Q: The target is a MoaD/ThiS family protein from the Terrabacteria group: MQIEVSIPSMLRDCTKGKVKFPLEAQMLDEAISQIIIDYPLLRVHLYTESGELRKHVLIFYNDESIAWLERLDIPLQAGDRIMVFQAVSGG

The starting design is a 69-residue minibinder: MSERARRARIIGRIARVVAELARERGGDDRYEVMEELAQQFLEMMKEAPLPEAEPAARSFVRELRRLFQ

Here is the predicted structure of the unmutated complex.
């Protein structure tokens, strides 16, 4: 399934200048992992060294934060969106 | 209600929650982080259709309360 990923404009240097880009994946958890595979420079901004999502990073699947989903192995639909939010101030 | 009015309600709701959380915890660095996240959210919602933006705003408020309670 082709979905759309959006990131904060302040991170666009990590994505070759793109604030929106398409992504091919079948499952939501696969898609989240694929973002880092495609744009490895994002990893240090979104995840701690232990692999946990940073405290001030939010990831939305369509209209819902993934923090409230019971599981992430969810099949994607064409036209689904992933949105990333990240505060850069100290944290 | 017009689209402009509905988007203004999203902005107003988020601003109210940020102000509430800033008063409860008192901390200039926490206010700065919340405001930064809110600005990013509102920027992205300008490009999203209203049926997605309105429930996303509710989820975002829930995230702010979870993070900054």
């Amino acid at each position: 399934m082709q979905i759309e990923v959006s990131i904060p404009s302040m991170l666009r240097d990590c994505t070759k200048g793109k604030v929106k880009f398409p992504l091919e994946a079948q499952m939501l958890d696969e898609a989240i992992s694929q973002i880092i595979i495609d744009y490895p420079l994002l990893r240090v901004h979104l995840y701690t060294e232990s692999g946990e999502l940073r405290k001030h990073v939010l990831i939305f699947y369509n209209d819902e934060s993934i923090a409230w989903l019971e599981r992430l192995d969810i099949p994607l639909q064409a036209g689904d969106r992933i949105m990333v939010f990240q505060a850069v101030s100290g944290g | 209600m017009s689209e402009r009015a509905r988007r203004a309600r999203i902005i107003g709701r988020i601003a109210r929650v940020v102000a509430e959380l800033a008063r409860e915890r008192g901390g200039d660095d926490r206010y700065e982080v919340m405001e930064e996240l809110a600005q990013q959210f509102l920027e992205m919602m300008k490009e999203a259709p209203l049926p997605e933006a309105e429930p996303a705003a509710r989820s975002f408020v829930r995230e702010l309360r979870r993070l900054f309670q």

Where do they meet?

A: Every structure and binding outcome here is computed, not measured. The binder's second and third helices cover target strands bearing Leu58, Phe60, Met83 and Phe85. Helix 2 also reaches the target's Ala87 to Ser89 loop, while helix 3 meets its Asp63 to Ser65 loop and Trp68. Each mutant is made from the template, meaning the best design so far, and compared with it.

Q: How do histidine in place of the binder's Ala56 and tyrosine in place of Ser59 alter the interaction?

A: The predicted interaction is greatly diminished. In helix 3, Ala56 rests against target Asp63, and Ser59 hydrogen-bonds to target Glu64 and the Ser65 backbone. The mutant has no reliable placement. The rings may crowd this loop, though neither can be blamed alone.

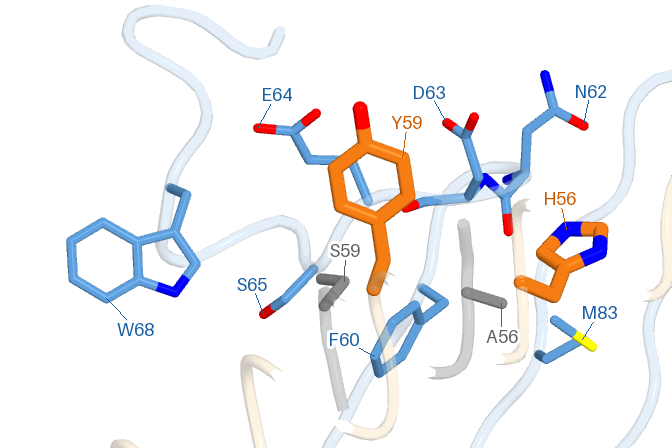
Tyrosine in place of Ser59 and histidine in place of Ala56 near target Phe60, Asp63 and Glu64, with old side chains gray, new ones orange and target residues blue. Here and below, any dashes link polar atoms that lie close in one sampled model; the discussion ignores those that don't recur across predictions.

Q: What would you expect from phenylalanine in place of Ser59 and leucine in place of Arg62?

A: Probably much weaker binding, with no dependable pose predicted. These side chains cannot supply Ser59's hydrogen bonds or Arg62's salt bridge to target Glu64, and either loss could matter.

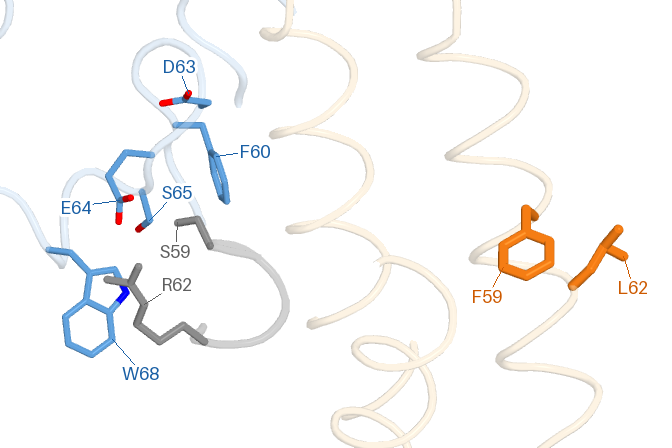
Phenylalanine in place of Ser59 and leucine in place of Arg62, laid onto the template's pose near target Glu64 and Trp68.

Q: In the model, do glutamine in place of Ala48 and isoleucine in place of Leu67 tighten or loosen the complex?

A: They tighten the modelled complex, and this becomes the template. Ala48, in a binder loop, only grazes target Arg81, whereas the longer, polar glutamine hydrogen-bonds to it. In helix 3, Leu67 brushes target Lys55 and Leu58, while isoleucine settles against Lys55. Either mutation could supply the gain.

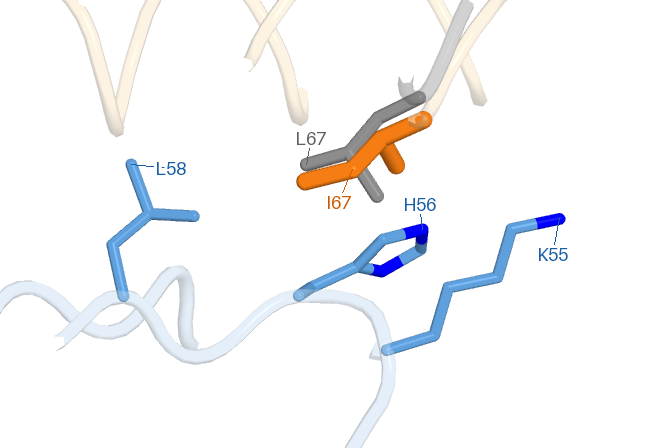
Isoleucine in place of Leu67 beside target Lys55, His56 and Leu58.

Q: How about tyrosine in place of Phe41, with alanine in place of both Glu52 and Glu63?

A: The computed interaction is sharply diminished, and the pose is uncertain. The template's Phe41 lies against target Phe85, Glu52 pairs with target Arg81, and Glu63 hydrogen-bonds to target Ser65 and Trp68. Alanines cannot keep those polar links, and tyrosine's hydroxyl may suit the nonpolar patch poorly.

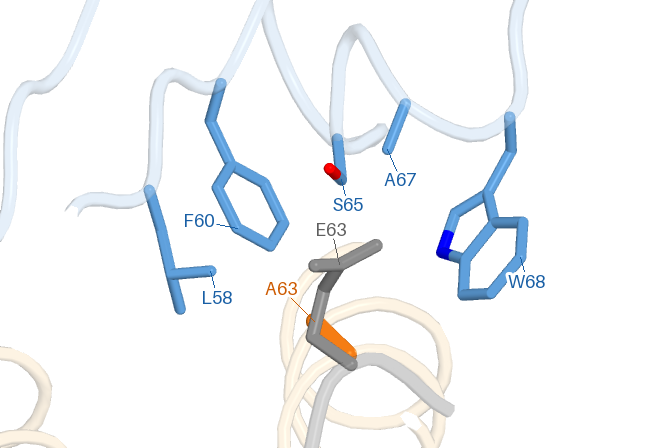
Alanine in place of Glu63 near target Leu58, Ser65 and Trp68.

Q: What should leucine in place of Glu36, lysine in place of Glu47 and isoleucine in place of Glu52 do to binding?

A: Probably nothing: predicted binding is about the same, so the template stays. Hydrogen bonds to target Val88 and Ser89 disappear, as do salt bridges to target Lys20 and Arg81. New packing may compensate, with Ile52 meeting target Asp63, Gln48 meeting target Met83, and Phe41 and Ala56 reaching target Phe60.

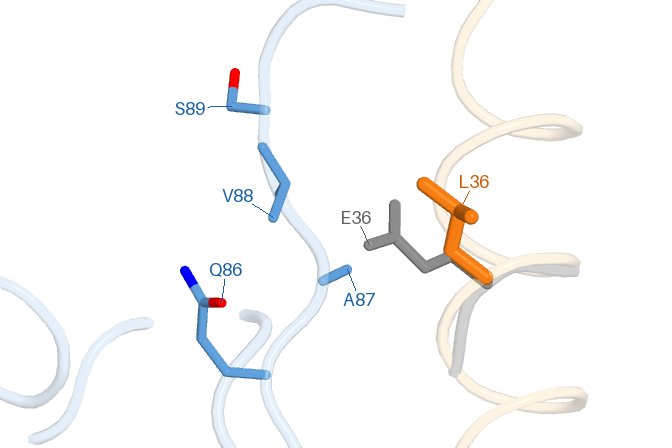
Leucine in place of Glu36 beside target Ala87, Val88 and Ser89.

Q: Do leucine in place of Arg4, arginine in place of Glu47 and aspartate in place of Ser59 tighten or loosen the complex?

A: They loosen the modelled complex greatly, leaving no trustworthy pose. Arg4, in helix 1, has no lasting target contact. Arginine at 47 cannot keep the salt bridge to target Lys20, and aspartate at 59 may repel target Asp63 and Glu64.

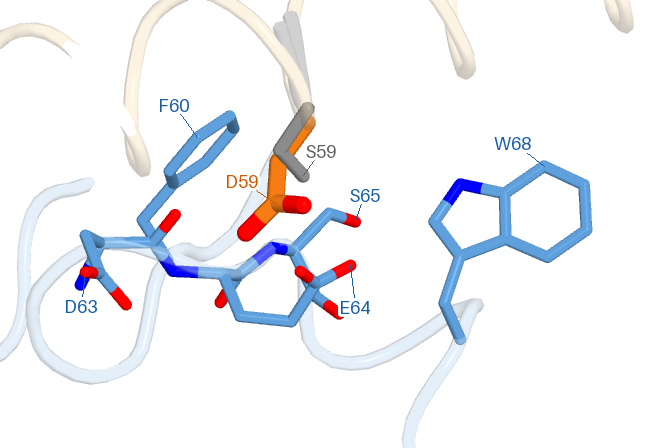
Aspartate in place of Ser59, laid onto the template's pose near target Asp63, Glu64 and Ser65.

Q: How do alanine in place of Val33, glutamate in place of Gln48 and proline in place of Glu63 alter the interaction?

A: It is predicted to be greatly diminished, with no clear binding arrangement. Val33 normally touches target His56 and Ala87, and Gln48 bonds to target Arg81. Proline cannot make Glu63's hydrogen bonds and may distort helix 3, but its share is unknown.

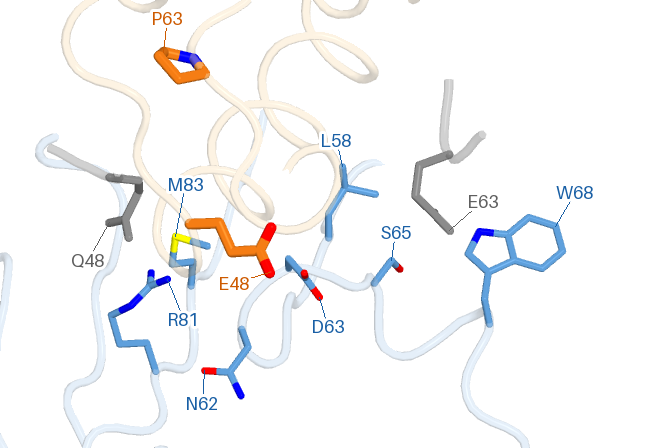
Proline in place of Glu63 and glutamate in place of Gln48, laid onto the template's pose near target Ser65, Trp68 and Arg81.

Q: What would you expect from glutamate in place of Gln40 and histidine in place of Glu63?

A: Expected binding is far weaker, and the mutant cannot be placed reliably. Gln40, in helix 2, hydrogen-bonds to the backbone of target Gln86, and glutamate lacks its amide donor. Histidine may also miss the geometry needed for target Ser65 and Trp68.

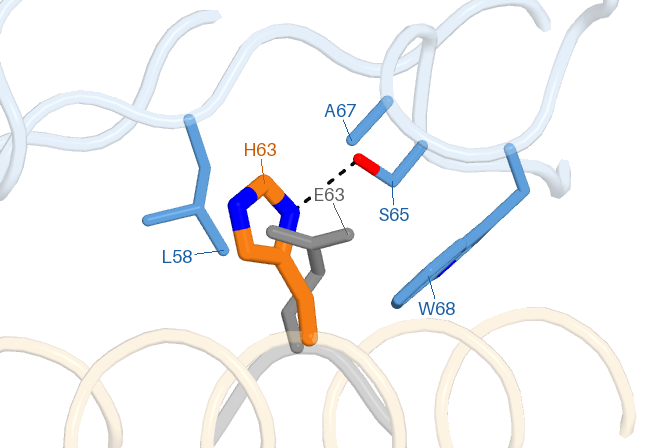
Histidine in place of Glu63 near target Leu58, Ser65 and Trp68.

Q: Does arginine in place of Pro55 tighten or loosen the complex?

A: It tightens the modelled complex and is carried forward. Proline, early in helix 3, simply rests against target Asp63. Arginine keeps that contact and adds a salt bridge, so complementary charge probably explains the gain.

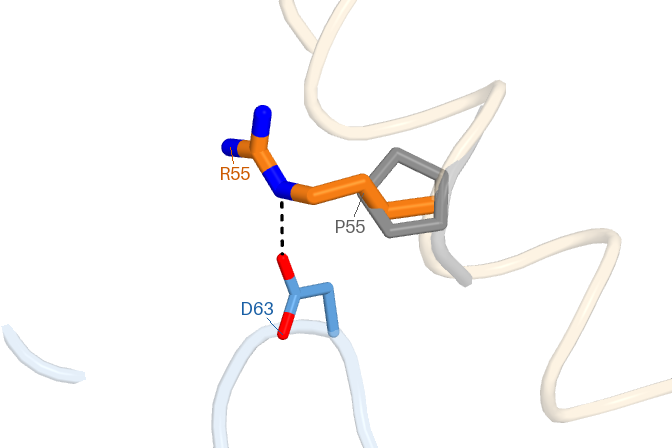
Arginine in place of Pro55 beside target Asp63.

Q: How does arginine in place of Glu32 alter the interaction?

A: It leaves the predicted interaction essentially unaltered and is not kept. Glu32, in helix 2, lies against target Ser89, which arginine only skims. That contact seems to contribute little.

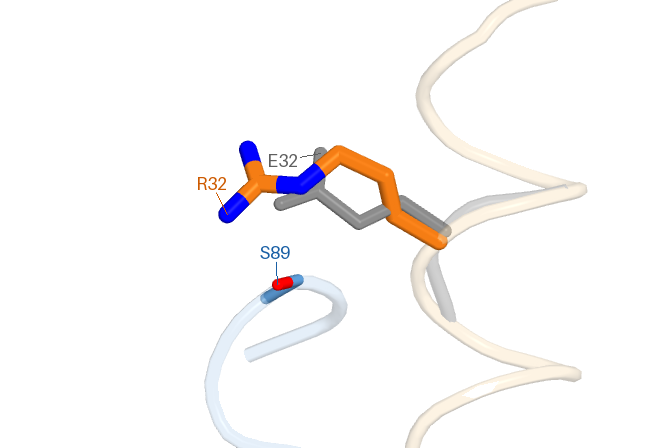
Arginine in place of Glu32 beside target Ser89.

Q: What would valine in place of Leu37 do to binding, if anything?

A: Probably weaken it greatly, according to the prediction, which offers no convincing pose. Leu37 extends from helix 2 onto target Phe85, Gln86 and Ala87. Valine is also hydrophobic, but shorter and less suited to helices, so it may fail to fill that space.

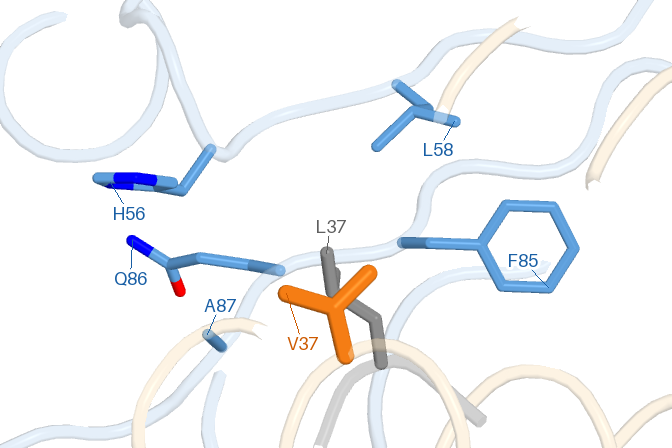
Valine in place of Leu37 near target Phe85, Gln86 and Ala87.

Q: Does leucine in place of both Met44 and Glu63 tighten or loosen the complex?

A: The modelled complex is far looser, and its arrangement is unclear. Flexible Met44, in helix 2, fits among target Ser6, Ile7, Pro8, Met83 and Phe85, where branched leucine might sit poorly. Leucine also cannot form Glu63's hydrogen bonds.

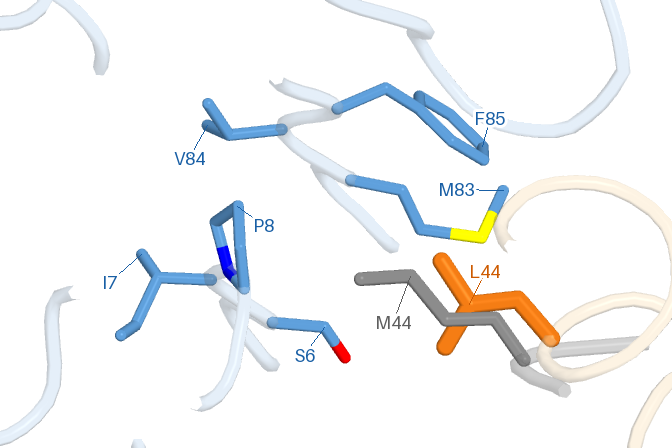
Leucine in place of Met44 near target Ser6, Pro8, Met83 and Phe85.

Q: How does tyrosine in place of the binder's Phe60 alter the interaction?

A: The predicted interaction is severely diminished. The original ring, in helix 3, sits against target Leu58 and the target's own Phe60. Burying a hydroxyl there is plausibly costly, though there is no dependable mutant structure to show it.

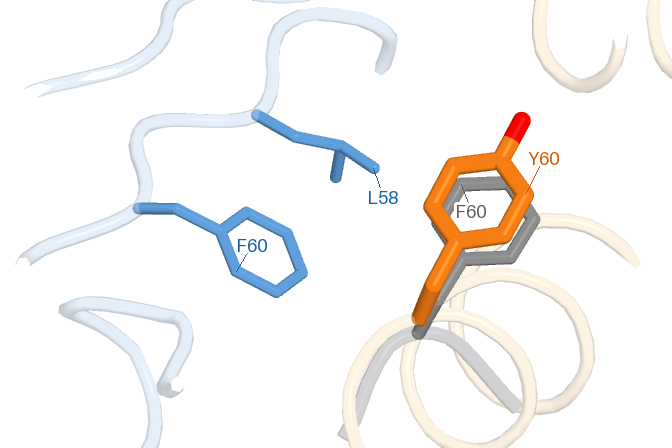
Tyrosine in place of binder Phe60 beside target Leu58 and Phe60.

Q: What would you expect from glutamine in place of Glu36 and aspartate in place of Glu63?

A: Binding is expected to strengthen, and both join the template. Gln36 keeps the hydrogen bond to target Val88's backbone but loses those to Ser89. The binder's shorter Asp63 still bonds to target Ser65 and Trp68, and Phe41 gains contact with target Phe60. The binder may seat better, but other packing is lost, so the contacts do not fully explain the gain.

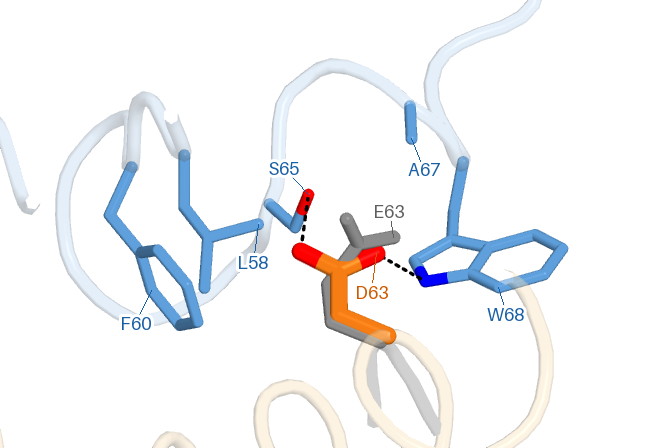
Aspartate in place of Glu63 near target Leu58, Ser65 and Trp68.

Q: Do glutamate in place of Gln36 and valine in place of Ala56 tighten or loosen the complex?

A: They greatly loosen the modelled complex. Glu36 regains its bonds to target Ser89, and Val56 touches target Phe60 and Met83 as well as Asp63. However, Phe41 parts from target Phe60, and Gln48 no longer packs against target Arg81. Valine may act as a wedge, but its effect is not isolated.

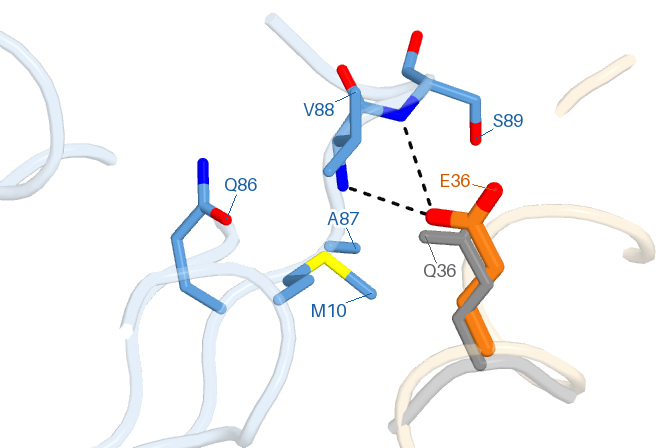
Glutamate in place of Gln36 beside target Ala87, Val88 and Ser89.

Q: How does leucine in place of the binder's Phe60 alter the interaction?

A: The computed interaction is diminished. Leucine scarcely reaches target Leu58 and Phe60, and binder Phe41 loses contact with the latter. Taken with the tyrosine mutant, this suggests the spot needs both bulk and a nonpolar surface.

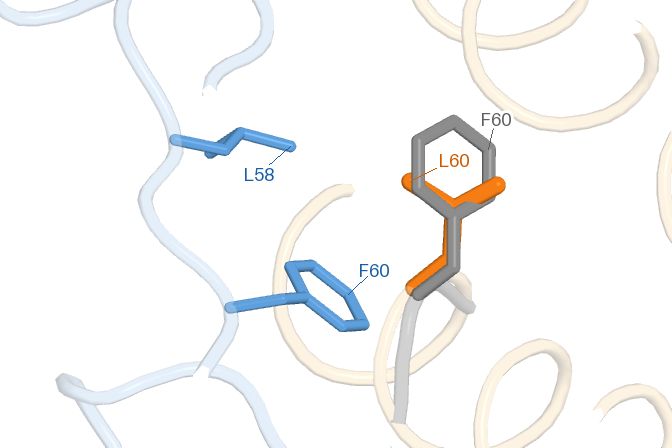
Leucine in place of binder Phe60 beside target Leu58 and Phe60.

Q: What should isoleucine in place of Val18, leucine in place of Val33 and serine in place of Glu52 do to binding?

A: Probably strengthen it, the model suggests, and all three are kept. Leu33, in helix 2, retains contact with target His56 and Ala87 and also reaches Val88. Ser52, in helix 3, hydrogen-bonds to target Asp63, which the template's Glu52 only grazes and may repel. Position 18, in helix 1, makes no lasting target contact either way. The credit cannot be divided.

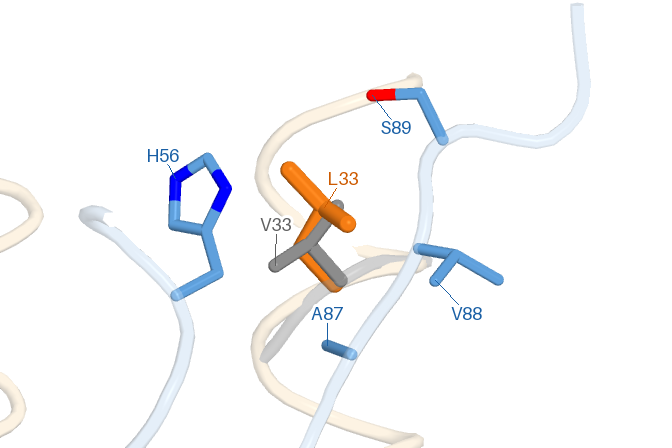
Leucine in place of Val33 near target His56, Ala87 and Val88.

Q: Do valine in place of Ala56 and glycine in place of Ser59 tighten or loosen the complex?

A: They loosen the modelled complex. Glycine gives up the hydrogen bonds to target Glu64 and Ser65 and may destabilize helix 3. Valine adds contact with target Met83, and Ser52 gains a bond to target Arg81. Yet Phe41 again loses its packing against target Phe60, as does Gln48 against target Arg81.

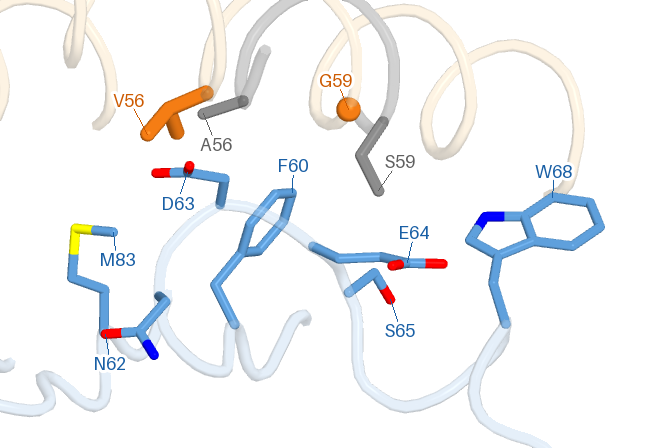
Valine in place of Ala56 and glycine in place of Ser59 near target Phe60, Asp63, Glu64 and Met83.

Q: Which design comes out best overall?

A: This one, predicted to bind far better than the start, with a confidently modelled interface: MSERARRARIIGRIARVIAELARERGGDDRYELMEQLAQQFLEMMKEQPLPSAERAARSFVRDLRRIFQ

It carries Ile18, Leu33, Gln36, Gln48, Ser52, Arg55, Asp63 and Ile67.

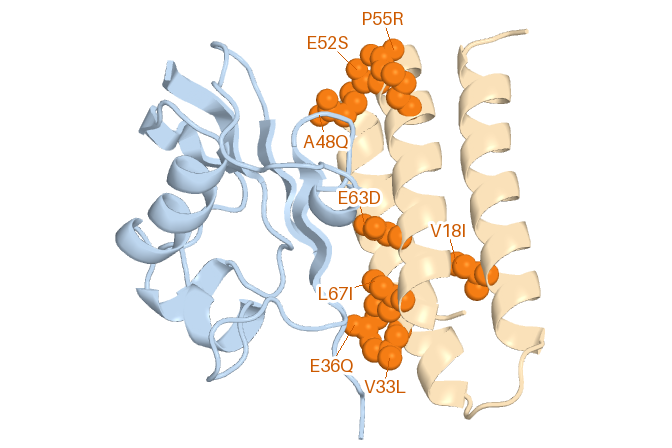
The whole final complex, with the target pale blue, the binder pale orange and side chains that differ from the start as orange spheres.

Q: What does this target want from a binder?

A: The predictions favor a closely fitted nonpolar core over the target's strands. Single mutations make the clearest case for binder Leu37 and Phe60, with Phe41 and Met44 packing alongside.

Around that core, they favor matched polar partners, most clearly binder Arg55 opposite target Asp63. Combined mutations suggest that the binder also benefits from small Ala56, hydrogen-bonding Ser59 and a carboxylate at 63 facing target Ser65 and Trp68. Its Leu33, Gln36, Gln48, Ser52 and Ile67 are supported only in combination.

They disfavor shortening the binder's Leu37, and shrinking its Phe60 or adding a hydroxyl to it. Mutants that enlarge Ala56, replace Ser59 or remove the acid at binder position 63 all fare worse too, though each carries other changes.